Designing a minibinder against archaeal Gar1

The target is the archaeal H/ACA RNA-protein complex protein Gar1.

Target sequence: MRVIGEVISLPAPNMALIRVVSLPKIGDFVYTEKKHYRGKVVDILGPTSKPYVLIRFEKSPKVGWRVVSYGRRRGIRRI

Starting binder: MSALERLLRRLGLASAGGRRALEALREFLRENRAFMRAVAEMVAEISPEEFERKFVGGEFYPTPRMRRFAELYLEAKREAQ

Predicted structure:
């Protein structure tokens, strides 16, 4: 589990702006720490020294919520 | 006053119309409202002066919207000088 950052605003329905502590890639799936709402990283903005990300969530989170990543799944193959 | 015009004022671009680059920036932000509102929140947190300095210095991630915004913003700032 890696903390991506904190929700600082909701610029549109189901869209959250995150102050980044660990920069994800566009297209990454991430989750709110509370209630585990799933989101997808849509955009990166701001200076390289202080980046922000815009995330589309399945349900709107609240300001102050932390966003986390569980890393990429490799897939578990069954033989 | 609209969120778009508030952002433009904060960035030092609030002026009467008739400037080509400024109008192109307005149209881009109007067409990308979630991005525009995200930029407004970021500028409120960083300060307009720090944002402009880093932005002019090319210290931004080159995503498509951020790249297009940077182009239009810098052109509008040059037009205002």
């Amino acid at each position: 589990m890696r903390v991506i950052g904190e929700v600082i605003s909701l610029p549109a329905p189901n869209m959250a702006l995150i102050r980044v502590v660990s920069l994800p890639k566009i297209g990454d799936f991430v989750y709110t720490e509370k209630k585990h709402y799933r989101g997808k990283v849509v955009d990166i903005l701001g200076p390289t020294s202080k980046p922000y990300v815009l995330i589309r969530f399945e349900k709107s989170p609240k300001v102050g919520w932390r966003v986390v990543s569980y890393g990429r799944r490799r897939g578990i193959r069954r033989i | 006053m609209s969120a778009l015009e508030r952002l433009l004022r904060r960035l030092g671009l609030a002026s009467a119309g008739g400037r080509r680059a400024l109008e192109a920036l307005r149209e881009f932000l109007r067409e990308n409202r979630a991005f525009m509102r995200a930029v407004a929140e970021m500028v409120a947190e960083i300060s307009p002066e720090e944002f402009e300095r880093k932005f002019v210095g090319g210290e931004f991630y080159p995503t498509p919207r951020m790249r297009r915004f940077a182009e239009l913003y810098l052109e509008a700032k040059r037009e205002a000088q």

All structures and outcomes here are model predictions, untested by experiment.

1. Problem: With glycine in place of Phe35, is the binder predicted to bind more strongly than the reference (the best design so far, initially the starting binder)? Solution: No, it appears to bind far more weakly. Phe35, in helix 3, rests against target Leu45, and the mutant cannot be reliably placed. Glycine probably costs both hydrophobic contact and helix stability.

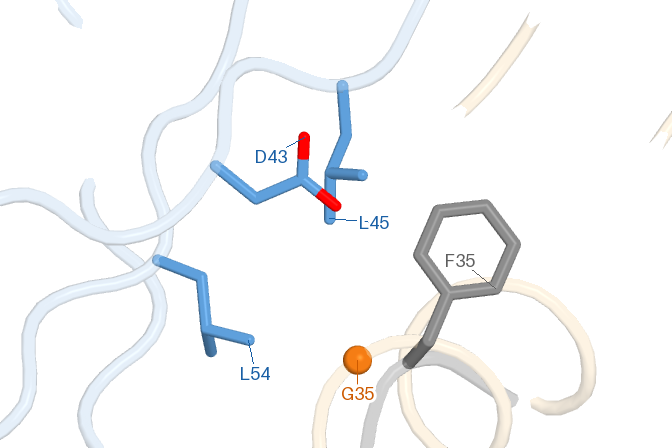
Glycine (orange) in place of Phe35 (gray), with target Asp43, Leu45 and Leu54 (blue). Here and below, any dashes link polar atoms that lie close in one sampled model; the text counts only contacts that most of the models share.

2. Problem: If the binder carried glutamine in place of Glu45, would predicted binding strengthen? Solution: No, it would weaken. Glu45, in helix 3, forms a salt bridge with target Arg19 and a hydrogen bond with target Tyr52. Neutral glutamine keeps neither and only grazes the surface, suggesting that the charge matters.

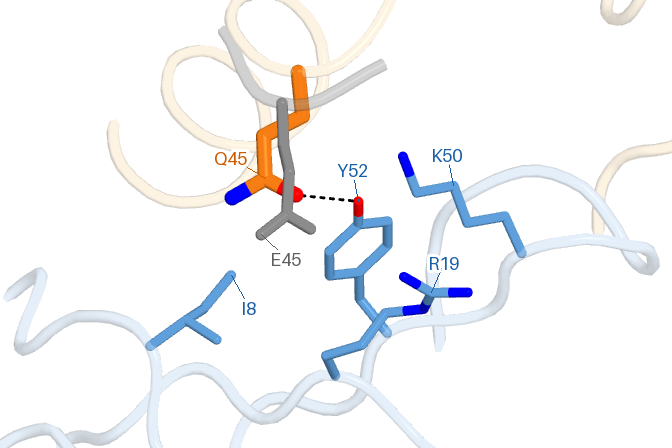
Glutamine in place of Glu45, with target Ile8, Arg19, Lys50 and Tyr52.

3. Problem: Is valine in place of Tyr61 predicted to favor binding? Solution: Yes, and this mutant becomes the reference. The loop tyrosine touches target Leu23, Ile44, Thr48 and Pro51. Valine keeps Ile44 and Thr48 and adds a backbone hydrogen bond to target Gly46, although binder Thr63 loses its hold on target Ile26 and Asp43. The smaller side chain may let the backbones meet.

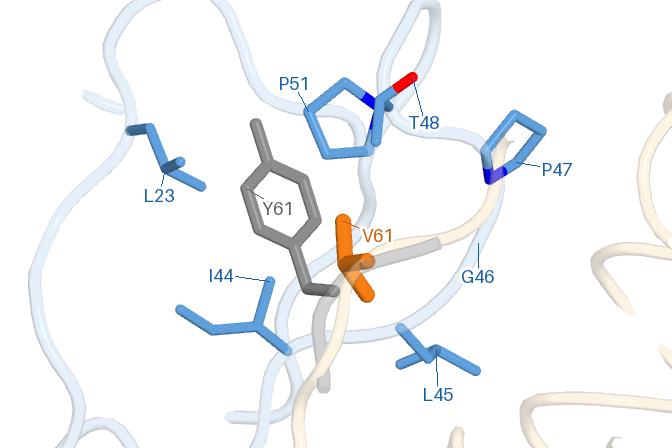
Valine in place of Tyr61, with target Leu23, Ile44, Gly46, Thr48 and Pro51.

4. Problem: Is the mutant with leucine in place of Phe35 predicted to bind more strongly? Solution: No, it appears weaker. Leucine still meets target Leu45, but binder Ile46 loses contact with target Pro47. The larger aromatic ring may seat the helix better.

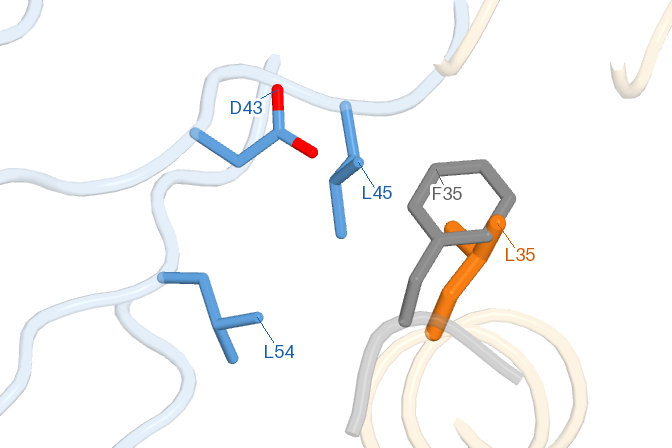
Leucine in place of Phe35, with target Asp43, Leu45 and Leu54.

5. Problem: Would tyrosine in place of Glu59 strengthen modelled binding? Solution: No, it would weaken it. Both residues make the same backbone hydrogen bond from this loop to target Thr48, so the contacts leave the decline unexplained.

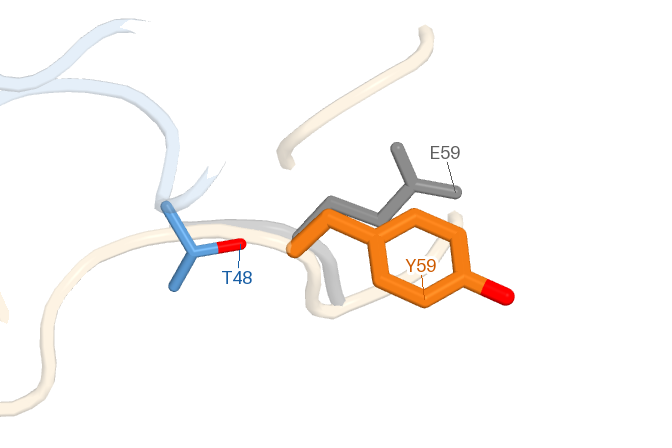
Tyrosine in place of Glu59, with target Thr48.

6. Problem: With Val61 now present, is glutamine in place of Glu45 a favorable edit? Solution: No, it is predicted to be unfavorable. The salt bridge to target Arg19 and hydrogen bond to target Tyr52 again disappear, reinforcing the case for an acid here.

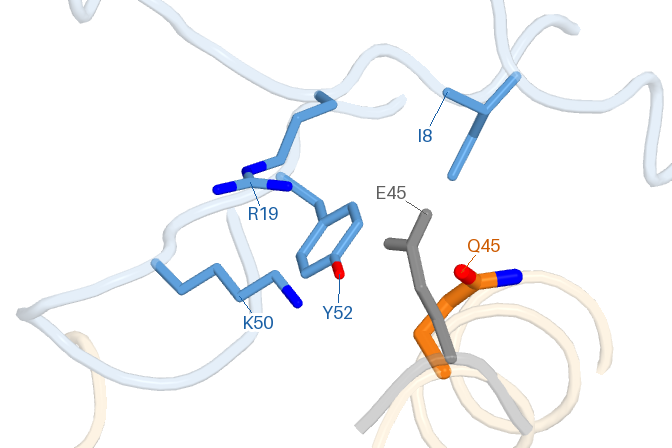
Glutamine in place of Glu45, with target Arg19, Lys50 and Tyr52.

7. Problem: Is binding predicted to be stronger with aspartate in place of Ile46? Solution: No, it appears weaker. This loop residue trades contact with target Pro47 for a salt bridge to target Lys50. Binder Glu45 also pairs with that lysine, and binder Arg37 gains a hydrogen bond to the backbone of target Pro11. These polar gains apparently cannot replace the hydrophobic contact.

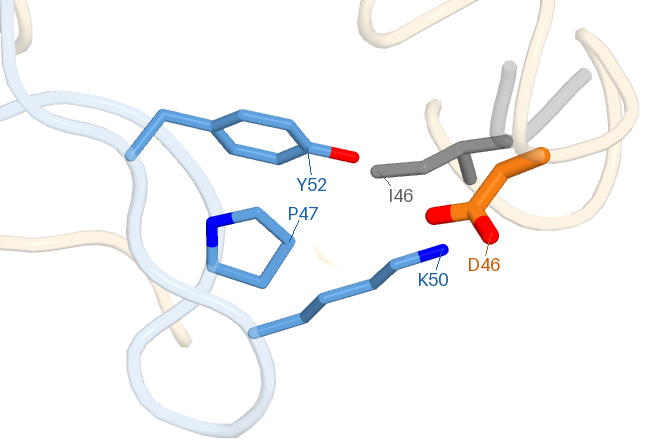
Aspartate in place of Ile46, with target Pro47, Lys50 and Tyr52.

8. Problem: If the binder carried asparagine in place of Phe35 and lysine in place of Arg37, would predicted binding strengthen? Solution: No, it would weaken sharply. The original helix 3 residues lie against target Leu45 and Pro11, respectively, and the mutant has no dependable binding position. Polar asparagine probably suits Leu45 poorly, but the edits cannot be judged separately.

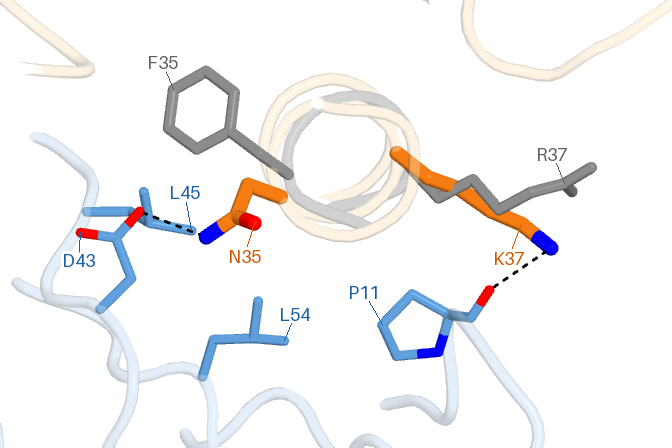
Asparagine in place of Phe35 and lysine in place of Arg37, with target Pro11 and Leu45.

9. Problem: Do tyrosine in place of Lys54 and valine in place of Phe60 together favor binding? Solution: Yes, in the prediction, and both enter the reference. Tyr54, in helix 4, touches target Pro47 as lysine does, while loop position 60 still only skims target Gly46, Pro47 and Thr48. Binder Met66 gains contact with Gly46. Aromatic rings often suit proline, but neither edit can be credited alone.

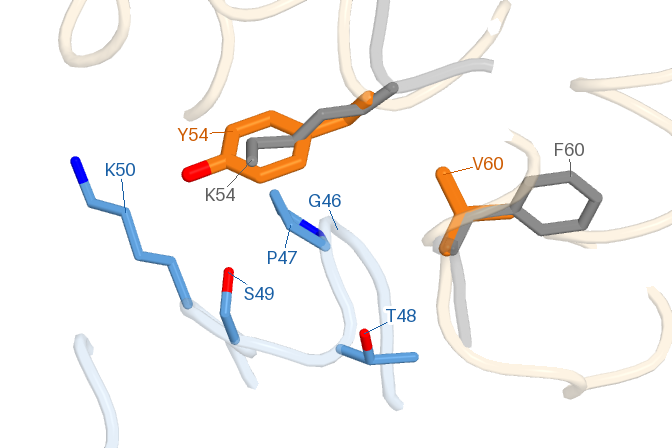
Tyrosine in place of Lys54 and valine in place of Phe60, with target Gly46, Pro47 and Thr48.

10. Problem: Is the mutant with threonine in place of Val61 and valine in place of Arg65 predicted to bind more strongly? Solution: No, it appears far weaker, and its placement is uncertain. Val61 lies against target Ile44, Leu45 and Thr48, while Arg65, in helix 5, pairs with target Asp43. Adding polarity at the first site or removing charge at the second could be responsible.

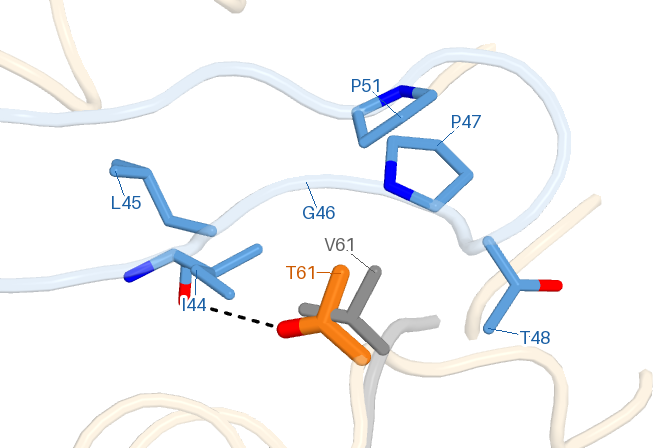
Threonine in place of Val61, with target Ile44, Leu45, Gly46 and Thr48.

11. Problem: Would valine in place of Ala34 strengthen computed binding? Solution: No, it would weaken it greatly. Ala34, in helix 3, only brushes target Met15 and Leu54, yet the mutant yields no trustworthy complex. Branched valine may crowd the interface or strain the helix.

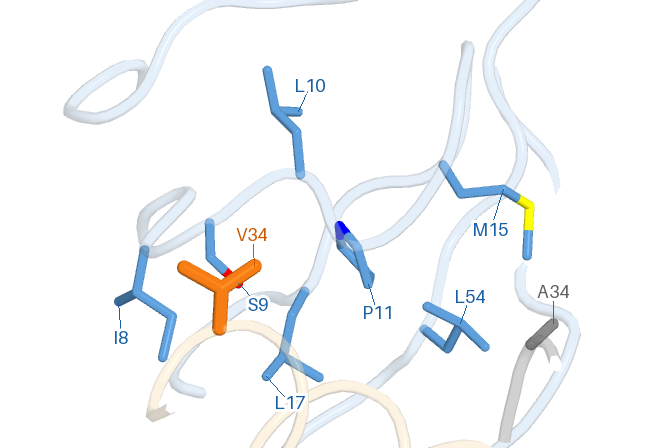
Valine in place of Ala34, overlaid on the reference pose, with target Met15 and Leu54.

12. Problem: Is aspartate in place of Glu41 a favorable edit? Solution: Yes, it is predicted to be, and it joins the reference. This helix 3 residue keeps its contact with target Ser9 and adds a hydrogen bond to it, perhaps because the shorter side chain positions the carboxylate better. Binder Tyr54 also gains a hydrogen bond to target Ser49.

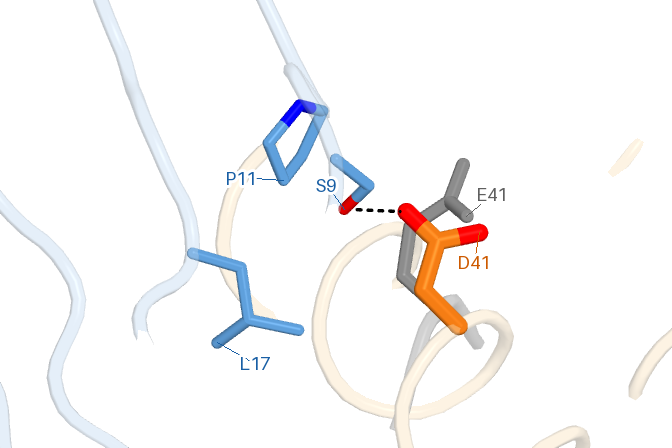
Aspartate in place of Glu41, with target Ser9, Pro11 and Leu17.

13. Problem: Is binding predicted to be stronger with alanine in place of Met42? Solution: No, it appears far weaker, with no reliable placement. Met42 reaches from helix 3 across target Leu45, Gly46 and Tyr52, a patch that alanine is probably too short to cover.

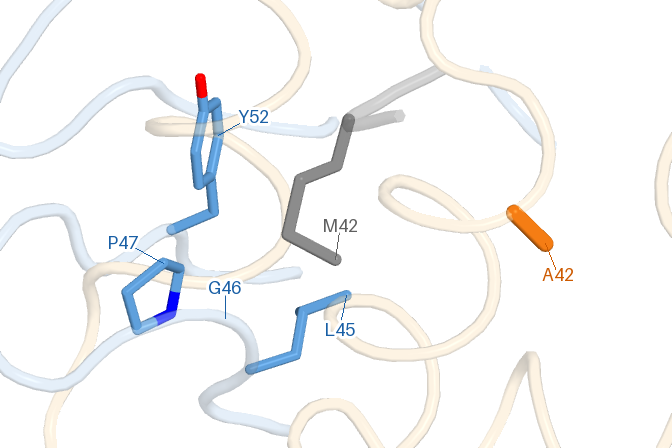
Alanine in place of Met42, overlaid on the reference pose, with target Leu45, Gly46 and Tyr52.

14. Problem: If the binder carried isoleucine in place of Met66, would modelled binding strengthen? Solution: No, it would weaken greatly. This helix 5 position keeps target Leu45 but loses Gly46, and other binder residues lose contacts with target Ile8, Pro47 and Ser49. Flexible, unbranched methionine seems to fit where isoleucine disturbs the wider interface.

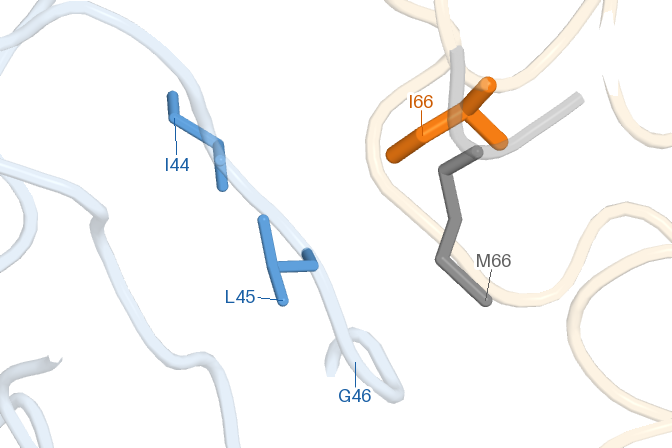
Isoleucine in place of Met66, with target Ile44, Leu45 and Gly46.

15. Problem: Do alanine in place of Leu22 and methionine in place of Val39 together favor binding? Solution: No, they are predicted to be strongly unfavorable. Position 22, in helix 2, has no persistent target contact either way, and position 39, in helix 3, loses its faint touch on target Leu45. The binder shifts, dropping interactions with target Gly46, Ser49 and Lys50. Either edit might disturb its internal packing.

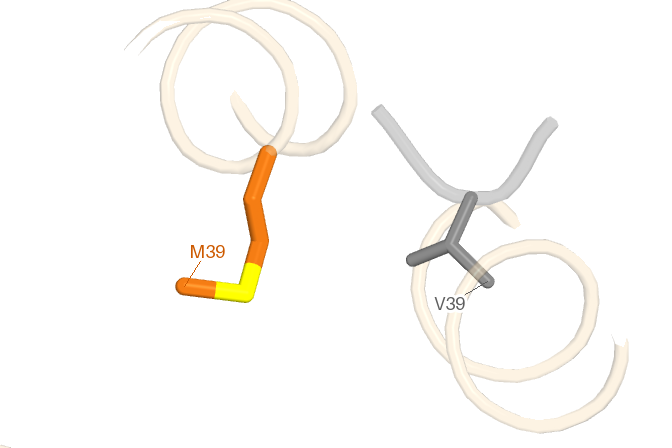
Methionine in place of Val39, with the reference overlaid on the new pose and no target residue near enough to draw.

16. Problem: Is the mutant with arginine in place of Ala24 and alanine in place of Met42 predicted to bind more strongly? Solution: No, it appears weaker. Position 24, in helix 2, makes no lasting target contact, and Ala42 keeps only target Tyr52. Binder Val39 now reaches target Leu45, but interactions with target Pro47 and Lys50 are lost. Why this pair fares less badly than Ala42 alone is unclear.

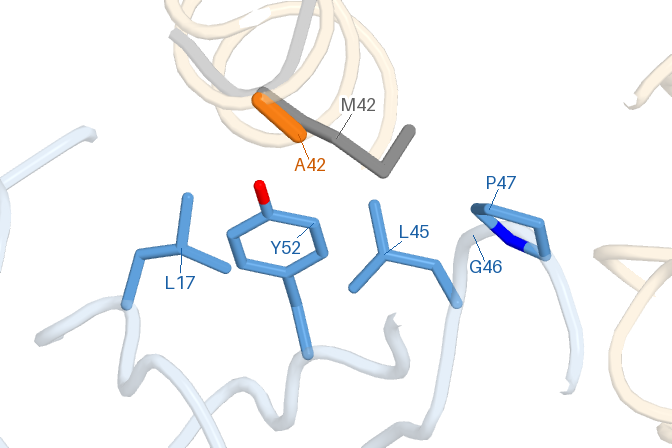
Alanine in place of Met42, with target Leu45, Gly46, Pro47 and Tyr52.

17. Problem: Would methionine in place of Ile46 strengthen predicted binding? Solution: No, it would stay about the same, so the reference stands. Methionine keeps target Pro47 but not Lys50, while binder Tyr54 and Met66 lose target Ser49 and Gly46, respectively. Unlike aspartate, it preserves a hydrophobic contact, which may be enough.

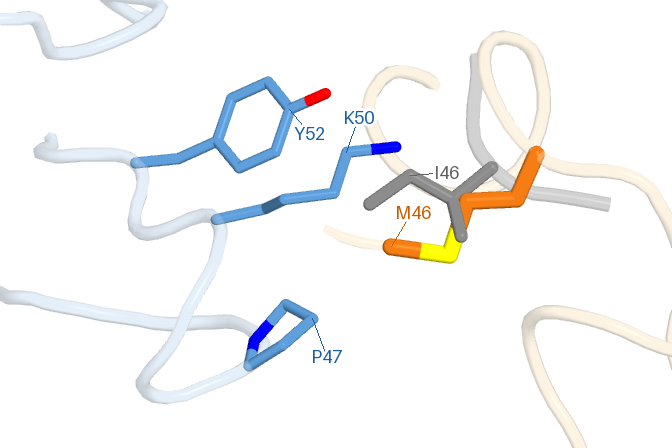
Methionine in place of Ile46, with target Pro47, Lys50 and Tyr52.

The best design is mutant 12, carrying Asp41, Tyr54, Val60 and Val61. It has a confidently modelled interface and is predicted to bind far better than the starting binder.

Final binder: MSALERLLRRLGLASAGGRRALEALREFLRENRAFMRAVADMVAEISPEEFERYFVGGEVVPTPRMRRFAELYLEAKREAQ

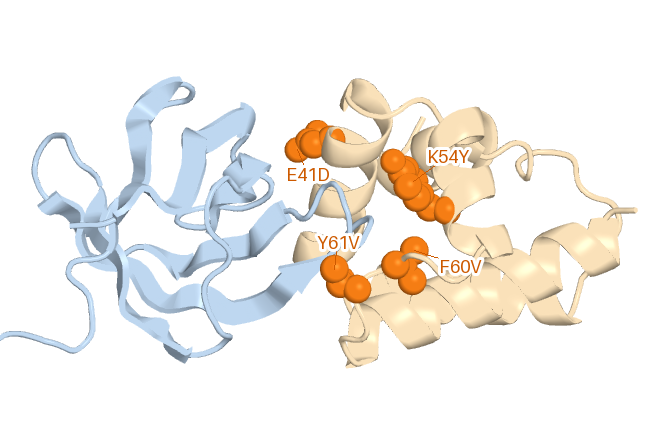
The final complex, with the target pale blue, the binder pale orange and the changed side chains as orange spheres.

The predictions favor hydrophobic cover for target Leu45, Gly46 and Pro47: binder Phe35, Met42 and Met66, with isoleucine or methionine at 46. Compact binder Val61 suits the neighboring backbone, and Tyr54 and Val60 are supported as a pair. Polar interactions complete the interface, with binder Glu45 meeting target Arg19 and Tyr52, and binder Asp41 meeting target Ser9. Binder Arg65 pairs with target Asp43, though its contribution is not isolated. The predictions argue against shrinking binder positions 35 or 42, branching at 34 or 66, neutralizing 45, or placing aspartate at 46 or tyrosine at 59.